HU-beta is a DNA-binding protein, here from an unclassified member of the Ackermannviridae. The binder is an antibody Fv, and it sits on a mostly helical patch of the target: T4, D5 and A8 on one helix, the loop residues N16 and T17, and a second helix from Q18 to A27. All structures and binding effects described here are computed, and only experiments could confirm them.

Target sequence: MNRTDLIAAVAKETGNTQAVVEAVIKASEGKIAEALIAGENVQLVGFGTFKSTPKEATTARNPKTGEEVAVAATNRVTFSVSDALKERLKK

Starting antibody: VH: EVKLVESGGGLGQPGGSLRLSCATSGFTFSKYDMNWARQPPGKALEWLGFILAKVFGGTTEYSASVKGRFTISRDNSQGILYLQMNTLRAEDSATYYCARLEGNPDDYWGQGTSVTVSS VL: DVLMTQTPLSLPVSLGDQASISCRFSQSLLDSNEIKDLEWYLQKSGQSPKLLIYKVSNLASGVPDRFSGSGSGTDFTLKISRVEAEDLGVYYCFQLHTLPLTFGGGTKLEIK

Predicted complex (target, then binder):
Amino acid sequence: MNRTDLIAAVAKETGNTQAVVEAVIKASEGKIAEALIAGENVQLVGFGTFKSTPKEATTARNPKTGEEVAVAATNRVTFSVSDALKERLKK
Amino acid sequence: EVKLVESGGGLGQPGGSLRLSCATSGFTFSKYDMNWARQPPGKALEWLGFILAKVFGGTTEYSASVKGRFTISRDNSQGILYLQMNTLRAEDSATYYCARLEGNPDDYWGQGTSVTVSS
Amino acid sequence: DVLMTQTPLSLPVSLGDQASISCRFSQSLLDSNEIKDLEWYLQKSGQSPKLLIYKVSNLASGVPDRFSGSGSGTDFTLKISRVEAEDLGVYYCFQLHTLPLTFGGGTKLEIK
């Protein structure tokens, strides 16, 4: 299922036009991204949680040369499935 | 009865600003997406943008012709839709309509308000 | 990206004639989803647009059944089986399928 298929499915279920659904999905993704960039989590009850973990700049050792190299600060993002959704995935 | 009434049109100057209002009645305004369109004299209708229902947090989309210059907003408590028109150009001269466009049998249009941007 | 071409630009008729107006899309709406959110409007001189057809083929409230809409894929048609004087004006197709929302260029239905 790609973005276009998701838009069509939601539009059919909700009775909205595809253009409206497209706008909402784009806005939702943008807000989720803004929160994650700011280091905030996005919790969707009954679905799951996007978690942003800041990782500070550090150094690591090159395993082939032994040289230390700089590793830039970043945000790591993970997704945790909710218990409610895990239960629905059971057969 | 659904009713949409535009106001705030008139004469503008190039580079100037105008703010249009659309007063609504006969429906729960906050539940509906709202649109602006325009029609230059003797020319085709042009969609300008929309602002989604309250539940969608004021999400807006714009046509390329006005993006960055015009801003759509809404006052859900008063049932008023707005169009802030900045950096006016001669090609912005048109009749401006507010509309409730749902893709279903109950699309509604206002009567329009005229904007003329002098040269 | 979506190019929407409405033809003809002018359609001279005699009263009682059948009229046919076409709206065609260039491409991208075909690639994954069939267009459902396509409308037809009539605008009479000095008036706001009035909805005739929604979702390709459904008549809006109060619209006479001499109007019909059809089409699929990229090609859509509005037909008037017997043109009456009240049908004169400019017709627009309008798509709400993808952003940005787009009107066709208009078709002026007028007496020969």
């Amino acid at each position: 299922m790609n973005r276009t298929d998701l838009i069509a499915a939601v539009a059919k279920e909700t009775g909205n036009t595809q253009a409206v659904v497209e706008a909402v999905i784009k806005a939702s993704e943008g807000k989720i991204a803004e929160a994650l960039i700011a280091g905030e989590n996005v919790q969707l009850v009954g679905f799951g949680t996007f978690k942003s973990t800041p990782k500070e700049a550090t150094t690591a050792r090159n395993p082939k040369t032994g040289e230390e190299v700089a590793v830039a600060a970043t945000n790591r993002v993970t997704f945790s499935v909710s218990d409610a959704l895990k239960e629905r995935l059971k057969k | 009865e659904v009713k949409l009434v535009e106001s705030g049109g008139g004469l503008g100057q190039p580079g100037g600003s105008l703010r249009l209002s659309c007063a609504t009645s006969g429906f729960t305004f906050s539940k509906y997406d709202m649109n602006w369109a325009r029609q230059p004299p003797g020319k085709a209708l042009e969609w300008l943008g929309f602002i989604l229902a309250k539940v969608f947090g004021g999400t807006t989309e714009y046509s390329a012709s006005v993006k960055g210059r015009f801003t759509i907003s809404r006052d859900n408590s008063q049932g008023i839709l707005y169009l802030q028109m900045n950096t006016l150009r001669a090609e912005d001269s048109a009749t401006y309509y507010c509309a409730r466009l749902e893709g279903n049998p109950d699309d509604y249009w206002g009567q329009g308000t005229s904007v003329t941007v002098s040269s | 990206d979506v190019l929407m071409t409405q033809t003809p630009l002018s359609l001279p008729v005699s009263l009682g004639d059948q009229a046919s107006i076409s709206c065609r899309f260039s491409q991208s709406l075909l690639d994954s989803n069939e267009i459902k959110d396509l409308e037809w409007y009539l605008q009479k001189s000095g008036q706001s647009p009035k909805l005739l057809i929604y979702k390709v083929s459904n008549l809006a409230s109060g619209v006479p059944d001499r109007f019909s809409g059809s089409g699929s894929g990229t090609d859509f048609t509005l037909k008037i089986s017997r043109v009456e004087a009240e049908d004169l004006g400019v017709y627009y197709c309008f798509q709400l399928h993808t952003l940005p929302l787009t009107f066709g260029g208009g078709t002026k239905l007028e007496i020969k």

Numbering runs sequentially along each chain. Antibody residues are labelled heavy or light, and unlabelled residues belong to the target.

At the start, CDR-H2 covers the hydrophobic face formed by V20, A23, V24 and A27, and heavy E61 makes a salt bridge with K26. CDR-L3 runs past T17, Q18, A19 and E22, while CDR-L1 reaches T4, A8, T17 and Q18. Each variant is built on the current lead and compared with it.

The first variant, heavy D33V + heavy F56M + light H97L + light L99W, underperforms badly in silico. Beforehand, heavy D33 grazes V20, heavy F56 rests on V24, light H97 meets Q18 and A19, and light L99 lies across A19, E22 and A23. The variant has no reliable pose, so the loss cannot be traced to any one mutation.

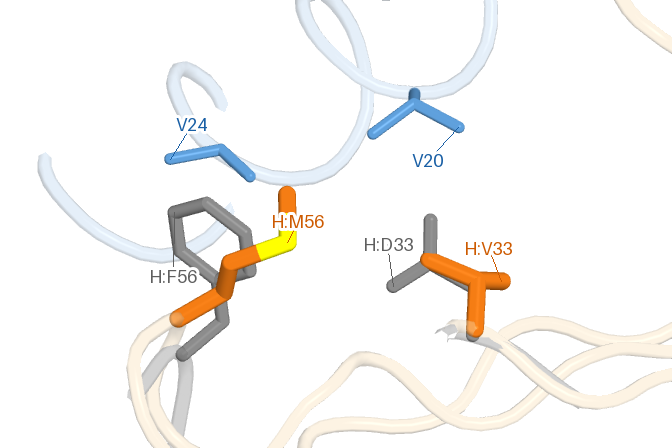
Heavy F56M and heavy D33V near V20 and V24, laid onto the earlier pose, with old side chains gray, new ones orange and target residues blue. In every panel, a dashed line is a polar contact in that particular model; a bond that most other predictions lack is treated as absent in the text.

Heavy F50N + light L101F also underperforms by a wide margin. Heavy F50 had covered V20 and A23, whereas light L101 only brushed A19. A small polar amide is probably a poor partner for that hydrophobic surface, but no dependable pose emerges, and the added light-chain bulk could also be responsible.

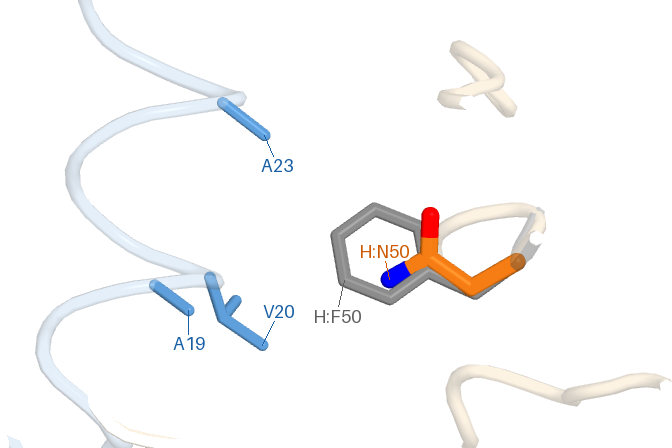
Heavy F50N near A19, V20 and A23, laid onto the earlier pose.

Heavy F56L + light L99N outperforms the starting antibody and becomes the current lead. Heavy L56 still rests on V24. Light N99 gives up leucine's packing on E22 and A23 but keeps its main-chain hydrogen bond to E22, and adds bonds to E22 and the A19 backbone. An amide can both donate and accept hydrogen bonds, which plausibly suits this spot. Meanwhile, heavy E61 trades its K26 salt bridge for contact with A23.

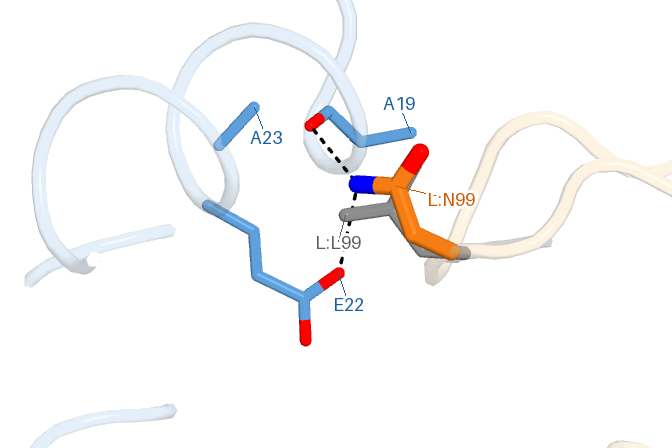
Light L99N with A19, E22 and A23.

With heavy T59Y + light S32G + light D37P + light T98F, the design underperforms. Heavy Y59 contacts A27 instead of A23, and light G32 loses a faint touch on T4. Light P37 drops the hydrogen bond to the Q18 backbone, and light F98 swaps a bond to E22 for packing on Q18. The pose shifts, separating heavy F50 from V20 and light L96 from T17 and A19. The lost polar anchors may explain the slide.

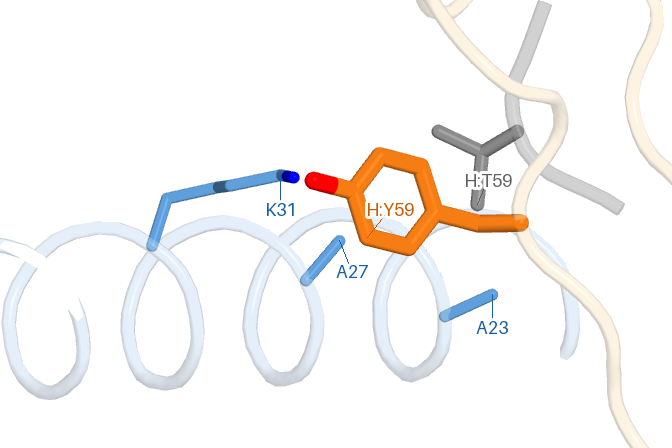
Heavy T59Y with A23, A27 and K31.

Light D37Q + light N99L underperforms too. The longer light Q37 stays on T17 but no longer bonds to the Q18 backbone. Light L99 recovers broader packing at the cost of asparagine's hydrogen bonds, and light L96 loses its hold on T17 and A19. The K26 salt bridge returns, apparently without making up the difference.

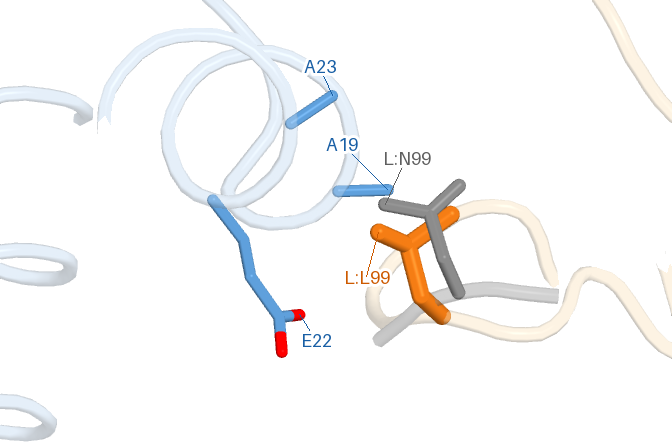
Light N99L with A19, E22 and A23.

Next, heavy T59V + light H97Y outperforms the current lead and replaces it. Valine exchanges threonine's hydroxyl for a methyl group and touches A27 as well as A23, a sensible match for two alanines. Light H97 had only skimmed Q18 and A19 in the lead, while tyrosine lies against Q18 and restores a backbone-to-backbone bond with A19. Light K36 and light D37 also gain main-chain bonds to Q18. Either mutation, or both, may drive the gain.

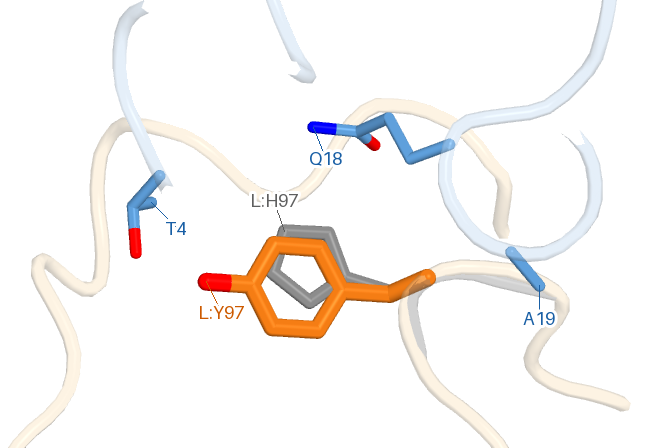
Light H97Y with T4, Q18 and A19.

Heavy D33T + heavy L56T performs on par with the current lead and is not kept. Heavy position 33 grazes V20 either way. Heavy L56 is by now only loosely near N16, V20 and V24, and threonine just brushes V24, so there may be little to lose.

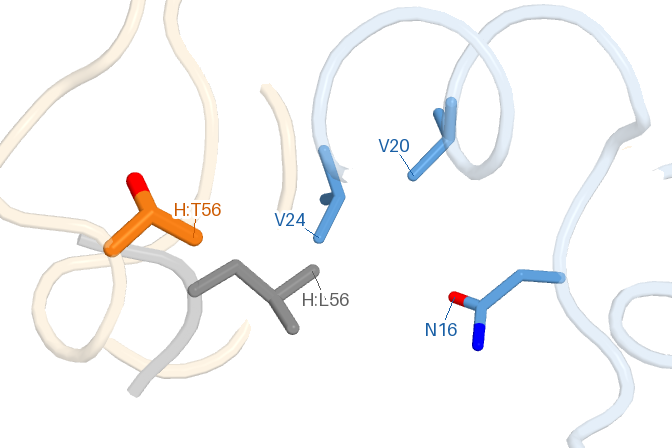
Heavy L56T with N16, V20 and V24.

The pair light L96V + light N99L underperforms. Light V96 keeps both the T17 packing and the backbone bond with A19. Light L99 retains its main-chain bond to E22 but cannot make the amide's bonds, and the recently gained links to Q18 disappear. Both reversions to leucine have now lost ground, which points toward asparagine, though neither was tested alone.

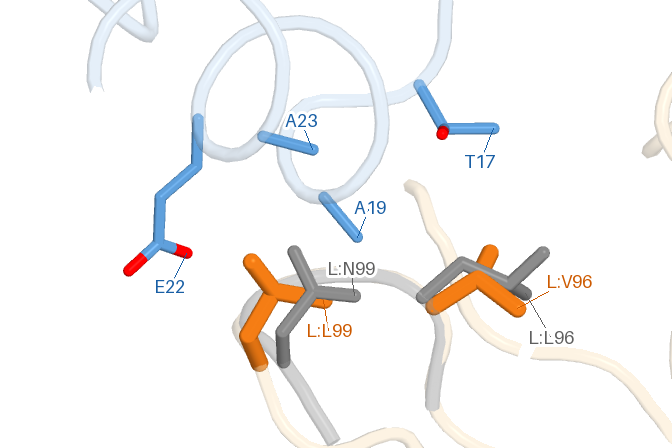
Light N99L and light L96V with T17, A19, E22 and A23.

Heavy D33N + heavy L56F + heavy D107A + light L38F outperforms, and all four mutations carry forward. The restored heavy F56 settles against N16 and V24, which leucine had only grazed. Heavy N33 remains marginal at V20, and heavy A107 and light F38, like their predecessors, make no lasting target contact. Light K36 and light D37 lose their main-chain bonds to Q18. The ring is the most visible gain, but indirect effects, including the removal of two negative charges, could contribute.

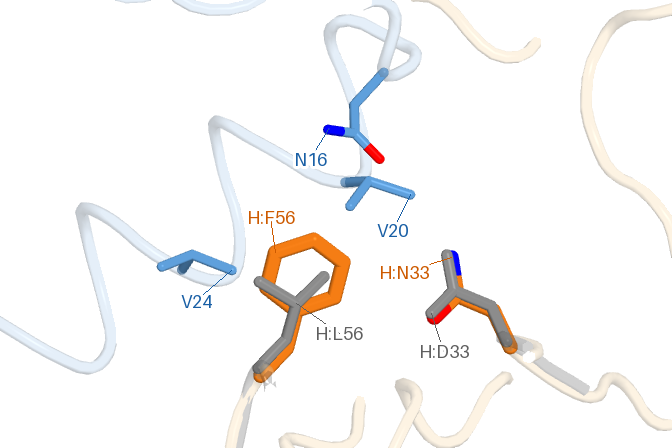
Heavy L56F and heavy D33N with N16, V20 and V24.

Light D31Y + light N33V comes out about level, leaving the lead unchanged. Light D31 was clear of the target, and tyrosine only just reaches N2. Light V33 keeps A8 but loses asparagine's packing on T4 and hydrogen bond to D5, suggesting that this edge of the site is forgiving.

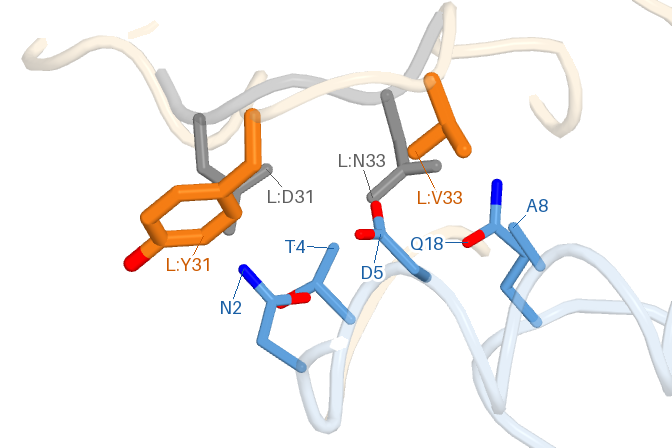
Light N33V and light D31Y with N2, T4, D5, A8 and Q18.

The combination heavy E102H + light E34L + light D37N + light Y97N underperforms. Heavy H102 turns a faint touch into a hydrogen bond with T17 and packing on T17 and V20. Light L34 gains contacts with T4 and Q18, and light N37 preserves those of aspartate. Light N97 bonds to Q18 but loses tyrosine's packing and the backbone bond with A19, a loss that may outweigh the additions.

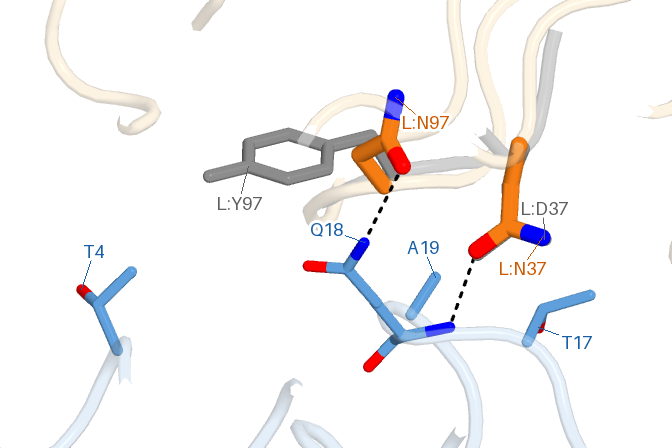
Light Y97N and light D37N with T4, T17, Q18 and A19.

Heavy V59P + light L96S likewise underperforms. Proline keeps A27 but lets go of A23, and it may strain the local backbone. Light S96 makes the same contacts with T17 and A19 as leucine, so any cost of the smaller side chain is not evident from them.

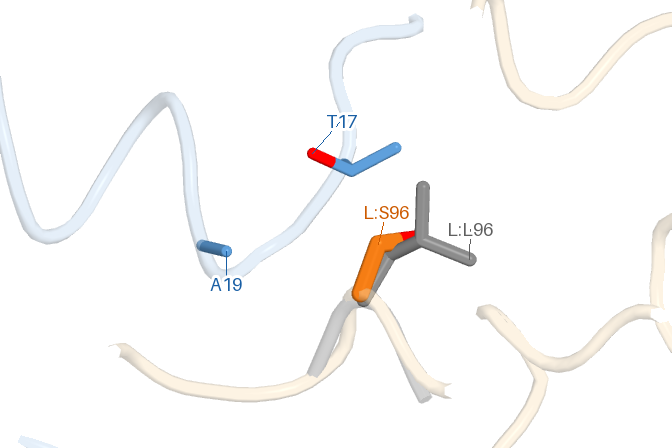
Light L96S with T17 and A19.

For heavy N33D + heavy F56A + light S32W + light L101I, the result is severe underperformance, with no trustworthy pose. Alanine removes the ring that lay on N16 and V24, and tryptophan replaces a serine that bonded to D5 in the lead. Either could be disruptive. The other two positions had only grazed V20 and A19.

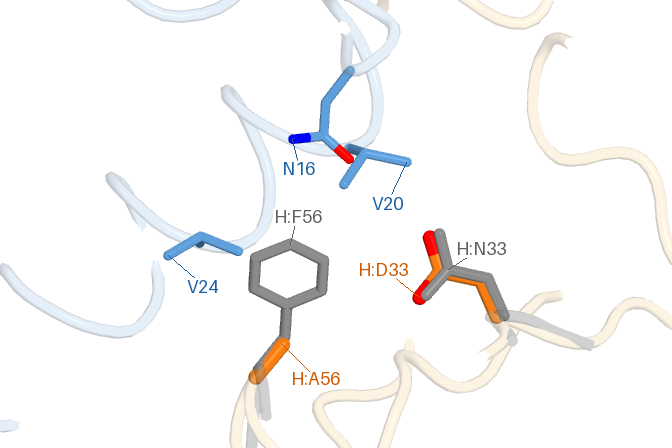
Heavy F56A and heavy N33D near N16, V20 and V24, laid onto the earlier pose.

Heavy G103A + light D31P makes essentially no difference and is set aside. Heavy position 103 loses a fleeting touch on T17, and light position 31 stays off the target, consistent with both being peripheral.

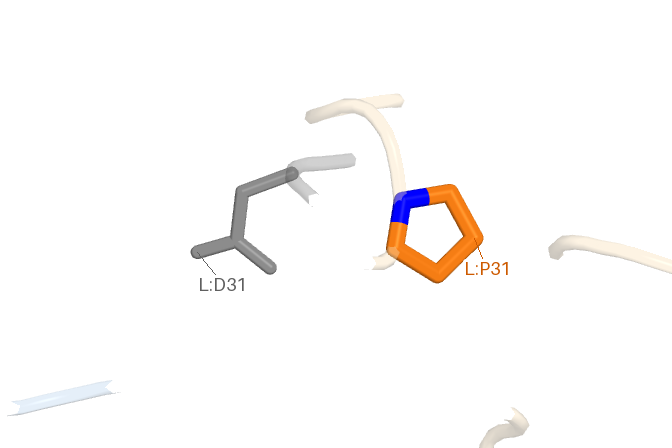
Light D31P, with the earlier binder laid onto the new pose and no target residue close enough to draw.

Heavy F50Y + heavy L52I underperforms sharply, conservative as it looks. Heavy Y50 bonds to the A19 backbone and stays on V20 but loses A23. Heavy I52 still touches V20, while heavy F56 comes off V24. CDR-L1 gains main-chain bonds to Q18, yet the extra hydroxyl or the altered branching seems to upset a close hydrophobic fit.

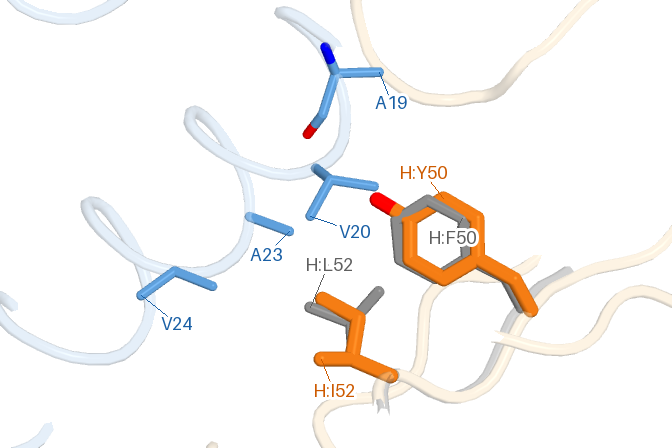
Heavy F50Y and heavy L52I with A19, V20, A23 and V24.

Heavy L52M + heavy E102Y + light D31N + light L96M falls far behind the current lead in silico. Heavy M52 extends from V20 to A23 and V24, and heavy Y102 trades a slight touch on T17 for a bond to the G15 backbone. Light N31 stays away from the target, and light M96 keeps leucine's contacts. These contacts do not explain the drop.

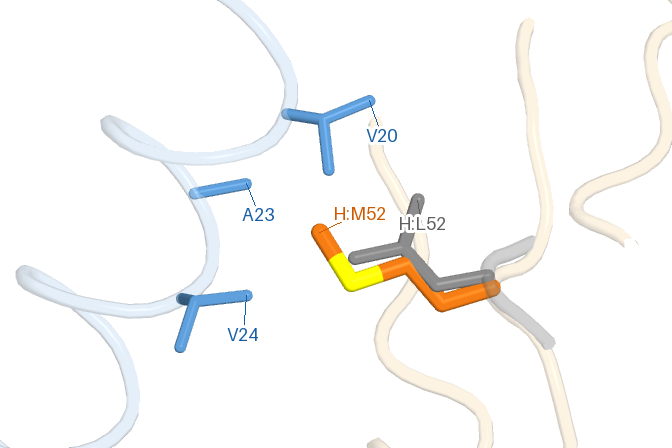
Heavy L52M with V20, A23 and V24.

The best design overall carries heavy D33N + heavy T59V + heavy D107A + light L38F + light H97Y + light L99N, with heavy F56 back as it began. It far outperforms the starting antibody in silico, although its predicted interface is only moderately confident.

Final antibody: VH: EVKLVESGGGLGQPGGSLRLSCATSGFTFSKYNMNWARQPPGKALEWLGFILAKVFGGVTEYSASVKGRFTISRDNSQGILYLQMNTLRAEDSATYYCARLEGNPDAYWGQGTSVTVSS VL: DVLMTQTPLSLPVSLGDQASISCRFSQSLLDSNEIKDFEWYLQKSGQSPKLLIYKVSNLASGVPDRFSGSGSGTDFTLKISRVEAEDLGVYYCFQLYTNPLTFGGGTKLEIK

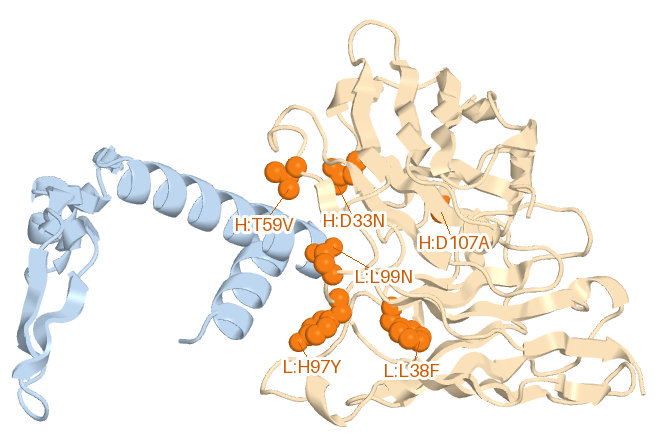
The final complex, with the target pale blue, the binder pale orange and side chains that differ from the start as orange spheres.

For this target, the predictions favor hydrophobic cover over V20, A23, V24 and A27, supplied by heavy F50, heavy L52, heavy F56 and the compact heavy V59. Heavy position 56 shows some latitude, but every variant altering heavy F50 or heavy L52 fares much worse.

Alongside that face, they favor hydrogen bonds to the start of the same helix. Light L96 and the aromatic light Y97 pack on T17 and Q18 while bonding to the A19 backbone. Light D37 offers a short acceptor to the Q18 backbone, and the small polar light T98 and light N99 engage E22.

The K26 salt bridge appears dispensable, and light positions 31 and 33 look tolerant. The changes to avoid are those that replace the polar anchors with hydrophobic side chains, remove the light Y97 ring or disturb the fit around V20. Since mutations always came in groups, these preferences are inferences, and added contacts alone do not guarantee better predicted binding.